Our target is a tail assembly chaperone from an Alphaproteobacteria bacterium, possibly just one domain of it. Proteins of this family help build the tails of phages and related particles. The binder is a minibinder of 80 residues.

Target sequence: MRASQFFSRQKHEEGIKVFLPLPNGTDTTEFVILQGRDSAAFRKAQAAYRDRKFAAAVGEKKESFDSELEGIKLTASAIKSWSLEEPFTQEAAVELLSNAPYLLDKLDEAMVDNSRFFPVEE

Starting binder sequence: SKEEEKEEMIKRLISIAPDLMSPEIKLAKVAAEAEEEPGNEEAERERRRYEHRLALIGGDPIMKLIIGVVIGLIIALALQ

Everything here about structure and binding is a model's reasonable guess, computed and never measured.

The site is mostly helical. One stretch of the target offers Phe42, Gln46, Tyr49, Arg50, Lys53, Phe54 and Ala57, a mix of greasy surface and positive charge. Another offers Asp105, Asp108, Glu109, Met111 and Val112, where negative charge sits beside greasy side chains. Gly71 and Thr75 lie on a further helix.

In the starting design, binder helix 1 placed Ile16 against Ala57, Leu20 against Phe65, and Glu24 in a salt bridge with Lys53. Helix 2 did most of the work: Arg49, His52, Arg53, Leu56 and Ile57 all met the target. Helix 3 added Ile62 and Met63.

## Step 1: E24K, A55N, L56F, I57Q

The first step made one swap in binder helix 1, E24K, and three in helix 2: A55N, L56F and I57Q. Together they were predicted to bind far worse, so the start remained the best design so far. Glu24 had paired with the target's Lys53, Leu56 had nestled among Phe42, Asp108, Met111 and Val112, and Ile57 had rested on Tyr49. The model found no settled position for any of the four replacements. One likely factor is E24K, which puts a positive charge near Lys53.

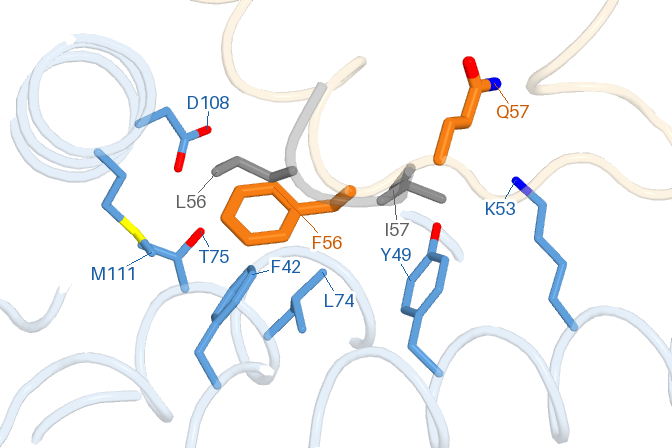
Close-up of L56F and I57Q laid onto the earlier design's pose, with the old side chains gray, the new ones orange, and target residues Phe42, Tyr49, Lys53, Leu74, Thr75, Asp108 and Met111 blue. In every panel, a dashed line is a polar contact in that particular model; some don't hold up in repeat predictions, and the text doesn't count them.

## Step 2: I57L, I62T

Next came I57L, near the end of binder helix 2, and I62T, at the start of helix 3. The pair was computed to be unfavorable, and neither swap was kept. Ile57 had touched Tyr49 and made backbone hydrogen bonds to Gln46 and Arg50, while Ile62 had leaned on Phe54. Neither new residue was placed reliably. Leucine is about as greasy and as large as isoleucine, so the contacts don't explain the result.

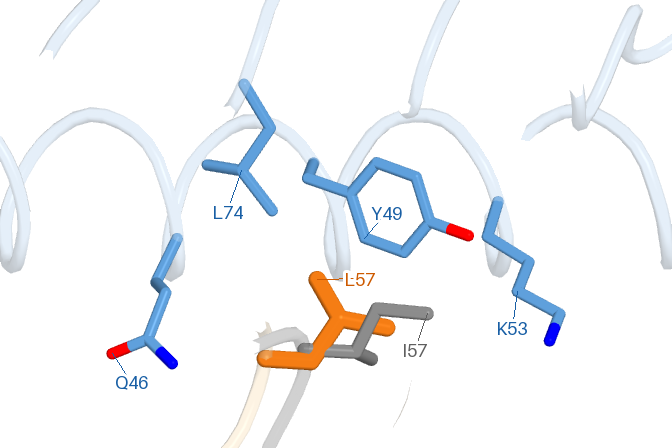
Close-up of I57L, with target residues Gln46, Tyr49, Lys53 and Leu74.

## Step 3: A55E, I57F

Both swaps were in binder helix 2: A55E and I57F. Predicted binding was reduced, and the start stayed in front. Ala55 had only grazed the target's Arg37 and Val112, whereas Ile57 sat on Tyr49. The model gave neither Glu55 nor Phe57 a dependable place. Perhaps the larger phenylalanine was hard to fit where isoleucine had been, though the two swaps can't be separated.

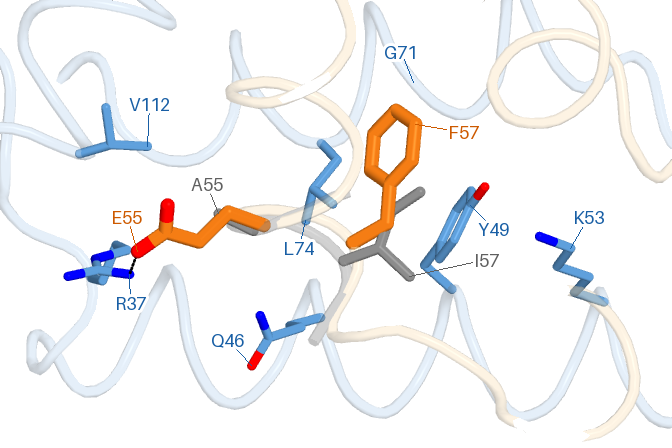
Close-up of I57F and A55E, with target residues Arg37, Gln46, Tyr49, Lys53, Gly71, Leu74 and Val112.

## Step 4: H52N, I62T

This step joined H52N in binder helix 2 to I62T in helix 3. Predicted binding was essentially unchanged, and the best design so far was left as it was. His52 had touched Asp108, Glu109 and Val112; the shorter Asn52 kept only Val112. Thr62 lost the hold that Ile62 had on Phe54. Contacts went missing without a predicted penalty, which suggests that those particular ones mattered little.

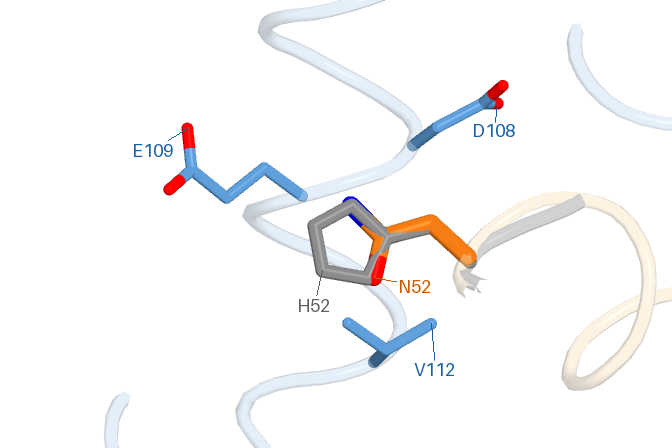
Close-up of H52N, with target residues Asp108, Glu109 and Val112.

## Step 5: P18L, H52N, L56I, G58N

Four swaps came together: P18L in binder helix 1, and H52N, L56I and G58N in helix 2. The set was predicted to bind far better, and all four were carried forward. Ile56 kept Phe42, Asp108, Met111, Val112 and the backbone hydrogen bond to Gln46, and it gained Leu74. Asn52 met Asp108 and Val112. In helix 1, Ser15 and Asp19 now reached Lys62, and Ile16 reached Val58, although Glu24 lost its salt bridge with Lys53. Isoleucine probably suits the greasy pocket around position 56, but no one swap can claim the gain.

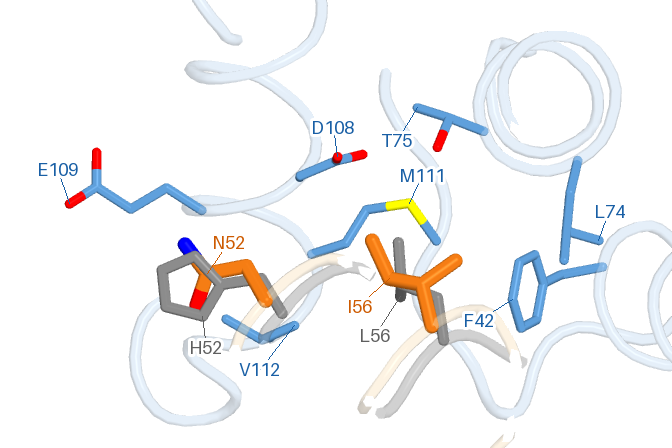
Close-up of L56I and H52N, with target residues Phe42, Leu74, Thr75, Asp108, Glu109, Met111 and Val112.

## Step 6: P23R, D60S

Now P23R, in binder helix 1, was paired with D60S, in the loop before helix 3. The combination was expected to reduce affinity, and both swaps were dropped. Arg23 hydrogen-bonded to Ser67 but sat close to Lys53, which has the same charge. Asp60 had formed a salt bridge with Arg50, and Ser60 merely brushed it. Losing that pairing of opposite charges is a plausible reason for the predicted drop.

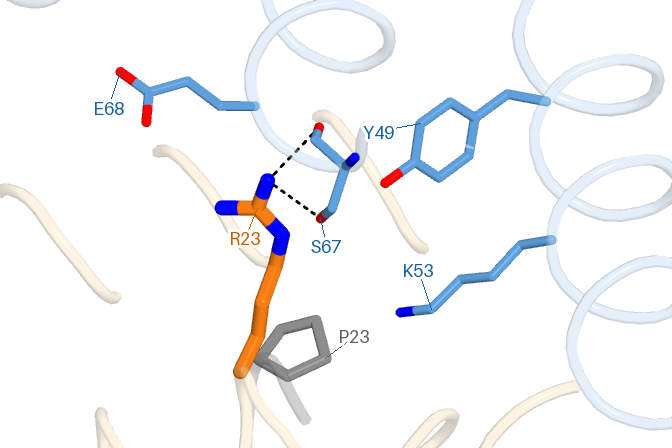
Close-up of P23R, with target residues Tyr49, Lys53, Ser67 and Glu68.

## Step 7: S22E, I62T

S22E changed binder helix 1, and I62T returned in helix 3. This time the pair was predicted to improve binding, and both swaps joined the best design so far. The contacts moved very little. Position 22 shifted from the edge of Lys53 to the edge of Ser67, and Thr62 lay against Arg50 just as Ile62 had. They don't account for the gain. I62T had also appeared in steps 2 and 4 without an improvement, so its effect seems to depend on its surroundings.

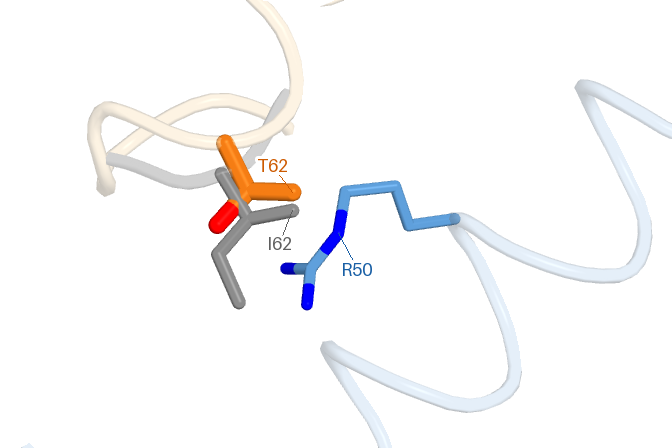
Close-up of I62T, with target residue Arg50.

## Step 8: L20K, T62W

L20K fell in the middle of binder helix 1, and T62W in helix 3. Together they were computed to be strongly unfavorable, and the design reverted to Leu20 and Thr62. Leu20 had been well buried against Lys53, Phe54 and Ala57, with a backbone hydrogen bond to Lys53. Neither new side chain found a clear position. Lysine probably fits poorly here, since it brings a positive charge to a greasy spot beside Lys53.

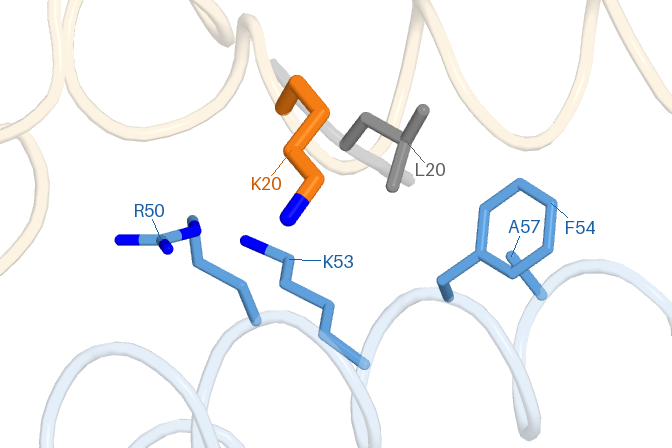
Close-up of L20K, with target residues Arg50, Lys53, Phe54 and Ala57.

## Step 9: L20R, N52K

Position 20 changed again, with L20R, alongside N52K in binder helix 2. The pair was predicted to bind far worse, and neither swap was retained. Leu20's contacts were the ones just described, while Asn52 had touched Asp108 and Val112. The model could not position Arg20 or Lys52 with any assurance. As with lysine, the charge of Arg20 next to Lys53 is a likely problem.

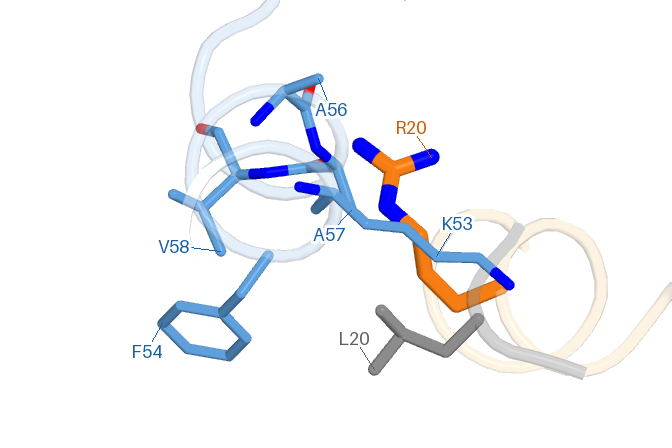
Close-up of L20R laid onto the earlier design's pose, with target residues Lys53, Phe54, Ala56, Ala57 and Val58.

## Step 10: E22D, R49D, N58L, T62V

This step spread four swaps over all three binder helices: E22D, R49D, N58L and T62V. Predicted binding was greatly reduced, so none was kept. Arg49 had made a salt bridge with Asp105, while Glu22 and Asn58 had only light contact with the target and Thr62 lay on Arg50. All four new residues were left without a trustworthy placement. R49D is a reasonable suspect, as it sets one negative charge against another.

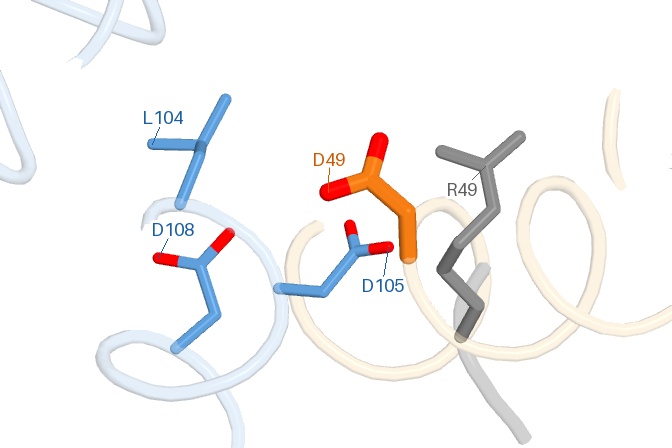
Close-up of R49D, with target residues Leu104, Asp105 and Asp108.

## Step 11: R49Y, A55N, I57F, D60E

Three swaps in binder helix 2, R49Y, A55N and I57F, were joined by D60E in the following loop. The group was expected to reduce affinity by a wide margin, and it was set aside. Some contacts were actually gained: Phe57 touched Tyr49, Gly71 and Leu74, and Asn55 made a backbone hydrogen bond to Arg37. Glu60 traded Arg50 for Arg43. Tyr49 still met Asp105, but without a charge to pair with it, which may be part of the cost.

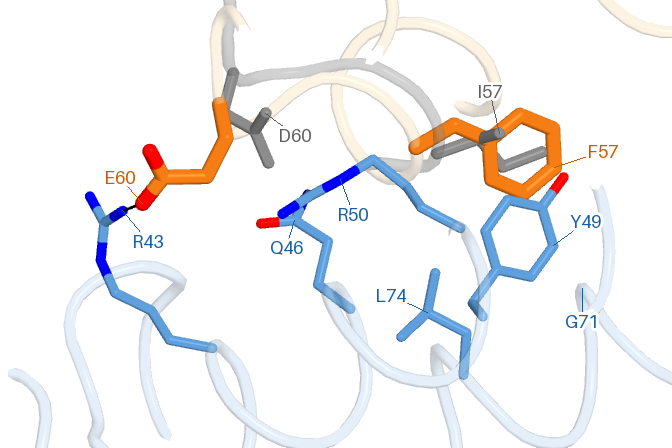
Close-up of I57F and D60E, with target residues Arg43, Gln46, Tyr49, Arg50, Gly71 and Leu74.

## Step 12: D19Q, E22R

Two swaps in binder helix 1 followed, D19Q and E22R. They were predicted to impair binding, and the best design so far did not change. Gln19 settled on Ala57 more firmly than Asp19 had, while Arg22 lost the light touch Glu22 had on Ser67. These are small differences, and they leave the cause open.

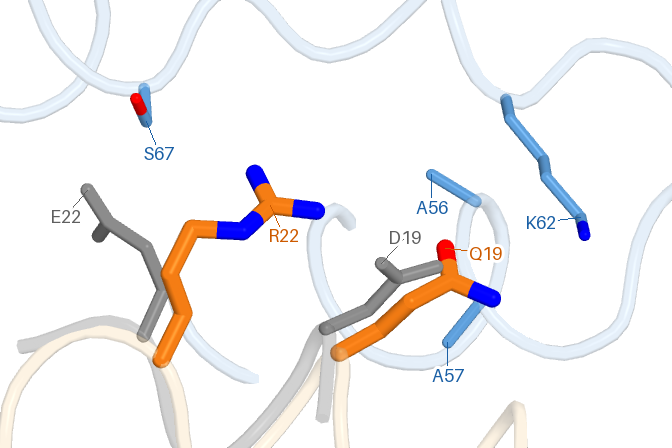
Close-up of D19Q and E22R, with target residues Ala56, Ala57, Lys62 and Ser67.

## Step 13: R12H, D19S, N52R, I66E

R12H and D19S altered binder helix 1, N52R helix 2, and I66E helix 3. As a set they were predicted to bind far worse, and all were discarded. Arg52 touched Asp108, Glu109 and Val112, one residue more than Asn52 had. His12, however, lost Arg12's hydrogen bond to the backbone of Val58. Glu66 stayed against Phe54, where a charged side chain is probably less at home than isoleucine.

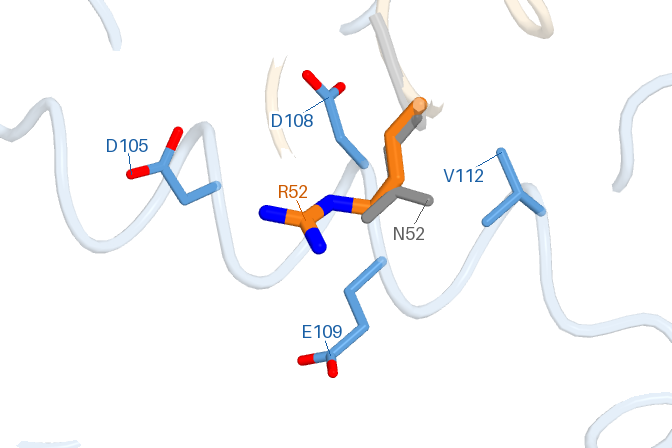
Close-up of N52R, with target residues Asp105, Asp108, Glu109 and Val112.

## Step 14: D19S, I57L

D19S, in binder helix 1, and I57L, in helix 2, had each been seen before, but never together. The pair was computed to be favorable, and both swaps were carried forward. Ser19 rested on Ala57, and Leu57 touched Gly71 as well as Tyr49. Elsewhere, Glu22 formed a hydrogen bond to Ser67 and Asn58 one to Lys53. These added contacts may explain the predicted gain. Each swap had been part of a losing set earlier, so context matters.

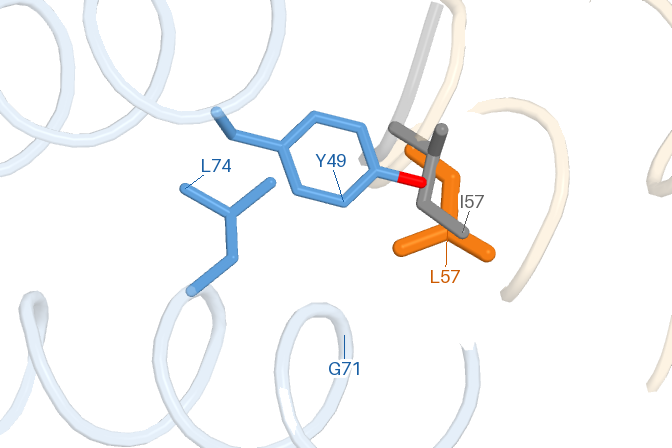
Close-up of I57L, with target residues Tyr49, Gly71 and Leu74.

## Step 15: E22K, R53G

E22K, in binder helix 1, came with R53G, in helix 2. Predicted binding was reduced sharply, and Glu22 and Arg53 were restored. Arg53 had held a salt bridge with Asp108 and a hydrogen bond to Thr75, and had lain against Leu104. Gly53 only skimmed Asp108, and Lys22 lost the hydrogen bond to Ser67. Glycine has no side chain to replace what arginine did, which is probably a large part of the loss.

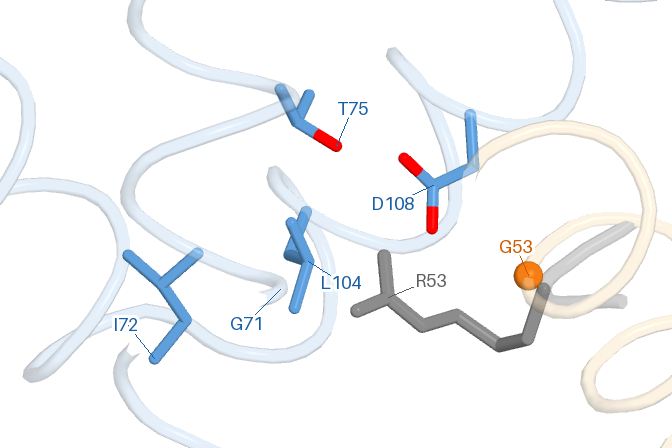
Close-up of R53G, with target residues Gly71, Ile72, Thr75, Leu104 and Asp108.

## Step 16: L20P, L57H

The swaps here were L20P in binder helix 1 and L57H in helix 2. They were expected to reduce affinity severely, so both leucines stayed. Leu20 had covered Lys53, Phe54 and Ala57, and Leu57 had covered Tyr49 and Gly71. The model was unsure where either replacement would go. Proline is smaller and more rigid than leucine, so it may not fill the same space.

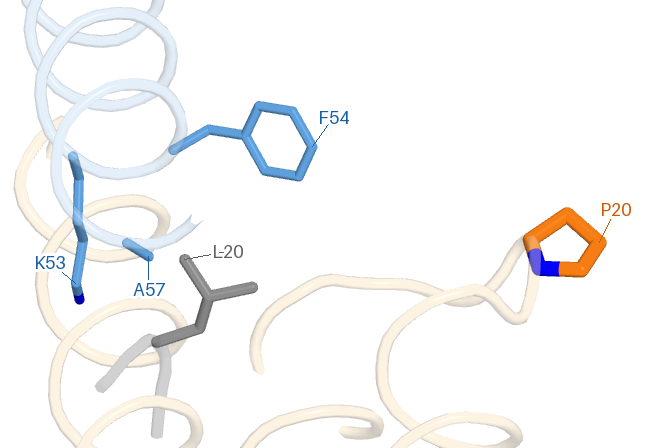
Close-up of L20P laid onto the earlier design's pose, with target residues Lys53, Phe54 and Ala57.

## Step 17: R53M, T62W

Position 53 came up again with R53M, this time beside T62W in binder helix 3. The two were predicted to bind worse, and neither was adopted. Met53 had no lasting contact with the target, so the links to Thr75, Leu104 and Asp108 all went. Trp62 still lay on Arg50. Methionine is long but uncharged, and that likely leaves Asp108 without a partner.

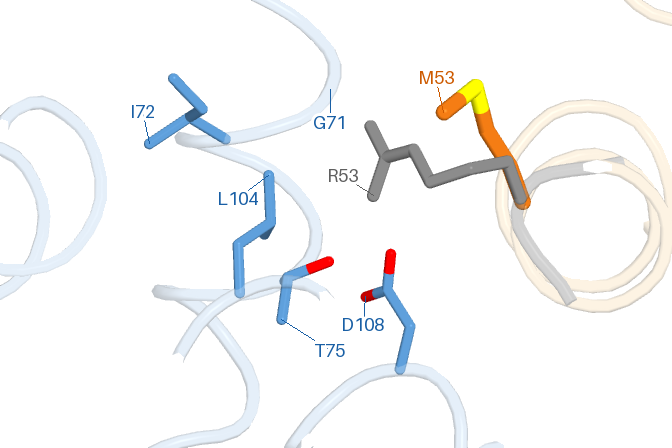
Close-up of R53M, with target residues Gly71, Ile72, Thr75, Leu104 and Asp108.

## Step 18: I16V, L57P

I16V trimmed a side chain in binder helix 1, and L57P changed helix 2. Together they were computed to be highly unfavorable, and the best design so far held. Ile16 had met Ala57 and Val58, and Leu57 had met Tyr49 and Gly71. Neither Val16 nor Pro57 was modelled in a firm position. Proline often disturbs a helix, so L57P may be the more harmful of the two.

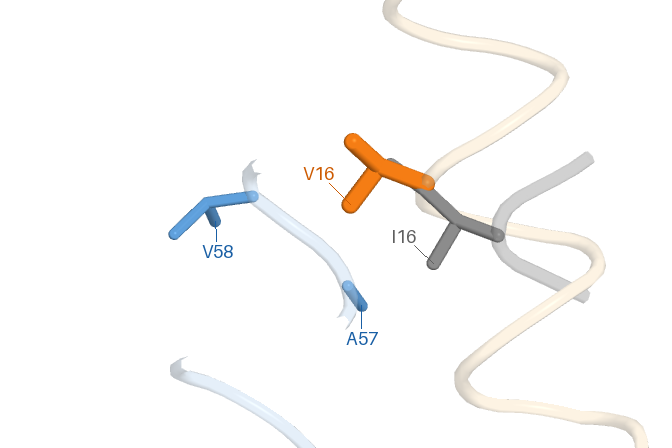
Close-up of I16V, with target residues Ala57 and Val58.

## Step 19: P23D, R49Y

P23D, in binder helix 1, was combined with R49Y, in helix 2. The pair was predicted to impair binding, and it was not kept. Asp23 did gain a salt bridge with Lys53, but Asn58 lost its hydrogen bond to that same lysine. Tyr49 stayed on Asp105 without the salt bridge Arg49 had made. Losing that charge pairing probably outweighed the new one.

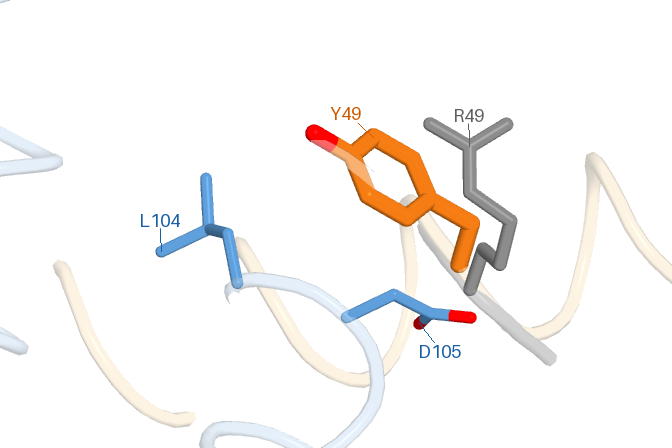
Close-up of R49Y, with target residues Leu104 and Asp105.

## The final design

The best design overall was the one reached at step 14. It carries P18L, D19S, S22E, H52N, L56I, I57L, G58N and I62T, and is predicted to bind far better than the start.

Final binder sequence: SKEEEKEEMIKRLISIALSLMEPEIKLAKVAAEAEEEPGNEEAERERRRYENRLAILNGDPTMKLIIGVVIGLIIALALQ

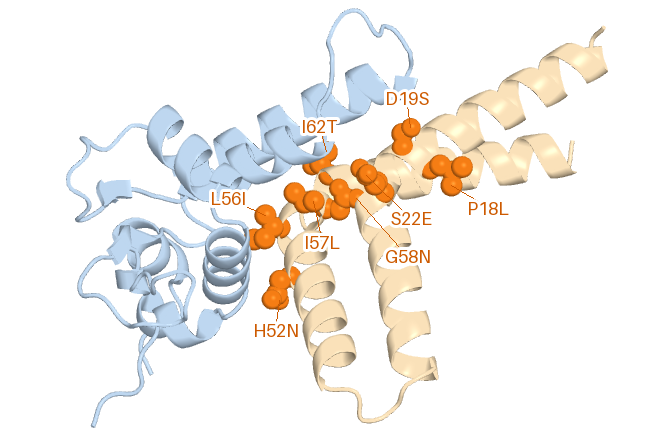
The whole final complex, with the target pale blue, the binder pale orange, and the side chains that differ from the start as orange spheres.

## What this target wants from a binder

Most swaps were tested in company, so these lessons are what the predictions favor, not proven rules.

In binder helix 1, they favor a large greasy residue at position 20, against Lys53, Phe54 and Ala57. Lysine, arginine and proline there all belonged to sets predicted to be far worse. Ile16 fits beside Ala57 and Val58, Arg12 can hold the backbone of Val58, and Glu22 can reach Ser67.

In helix 2, they favor positive charge at positions 49 and 53, facing Asp105 and Asp108. Every set that removed either arginine lost ground. Isoleucine at 56 suits the pocket of Phe42, Leu74, Met111 and Val112. Leucine at 57 works in the final design, against Tyr49 and Gly71, but the same swap lost in an earlier setting. Asn52 serves well enough, while lysine and arginine there appeared only in losing sets.

Beyond helix 2, Asp60 pairs with Arg50, and both replacements tried came in losing sets. Thr62 lies on the same arginine, though its value varied with its surroundings.

What to avoid is positive charge close to Lys53, negative charge facing Asp105, and proline at positions 20 or 57. A new contact is also no guarantee: several sets gained one and were still predicted to bind worse.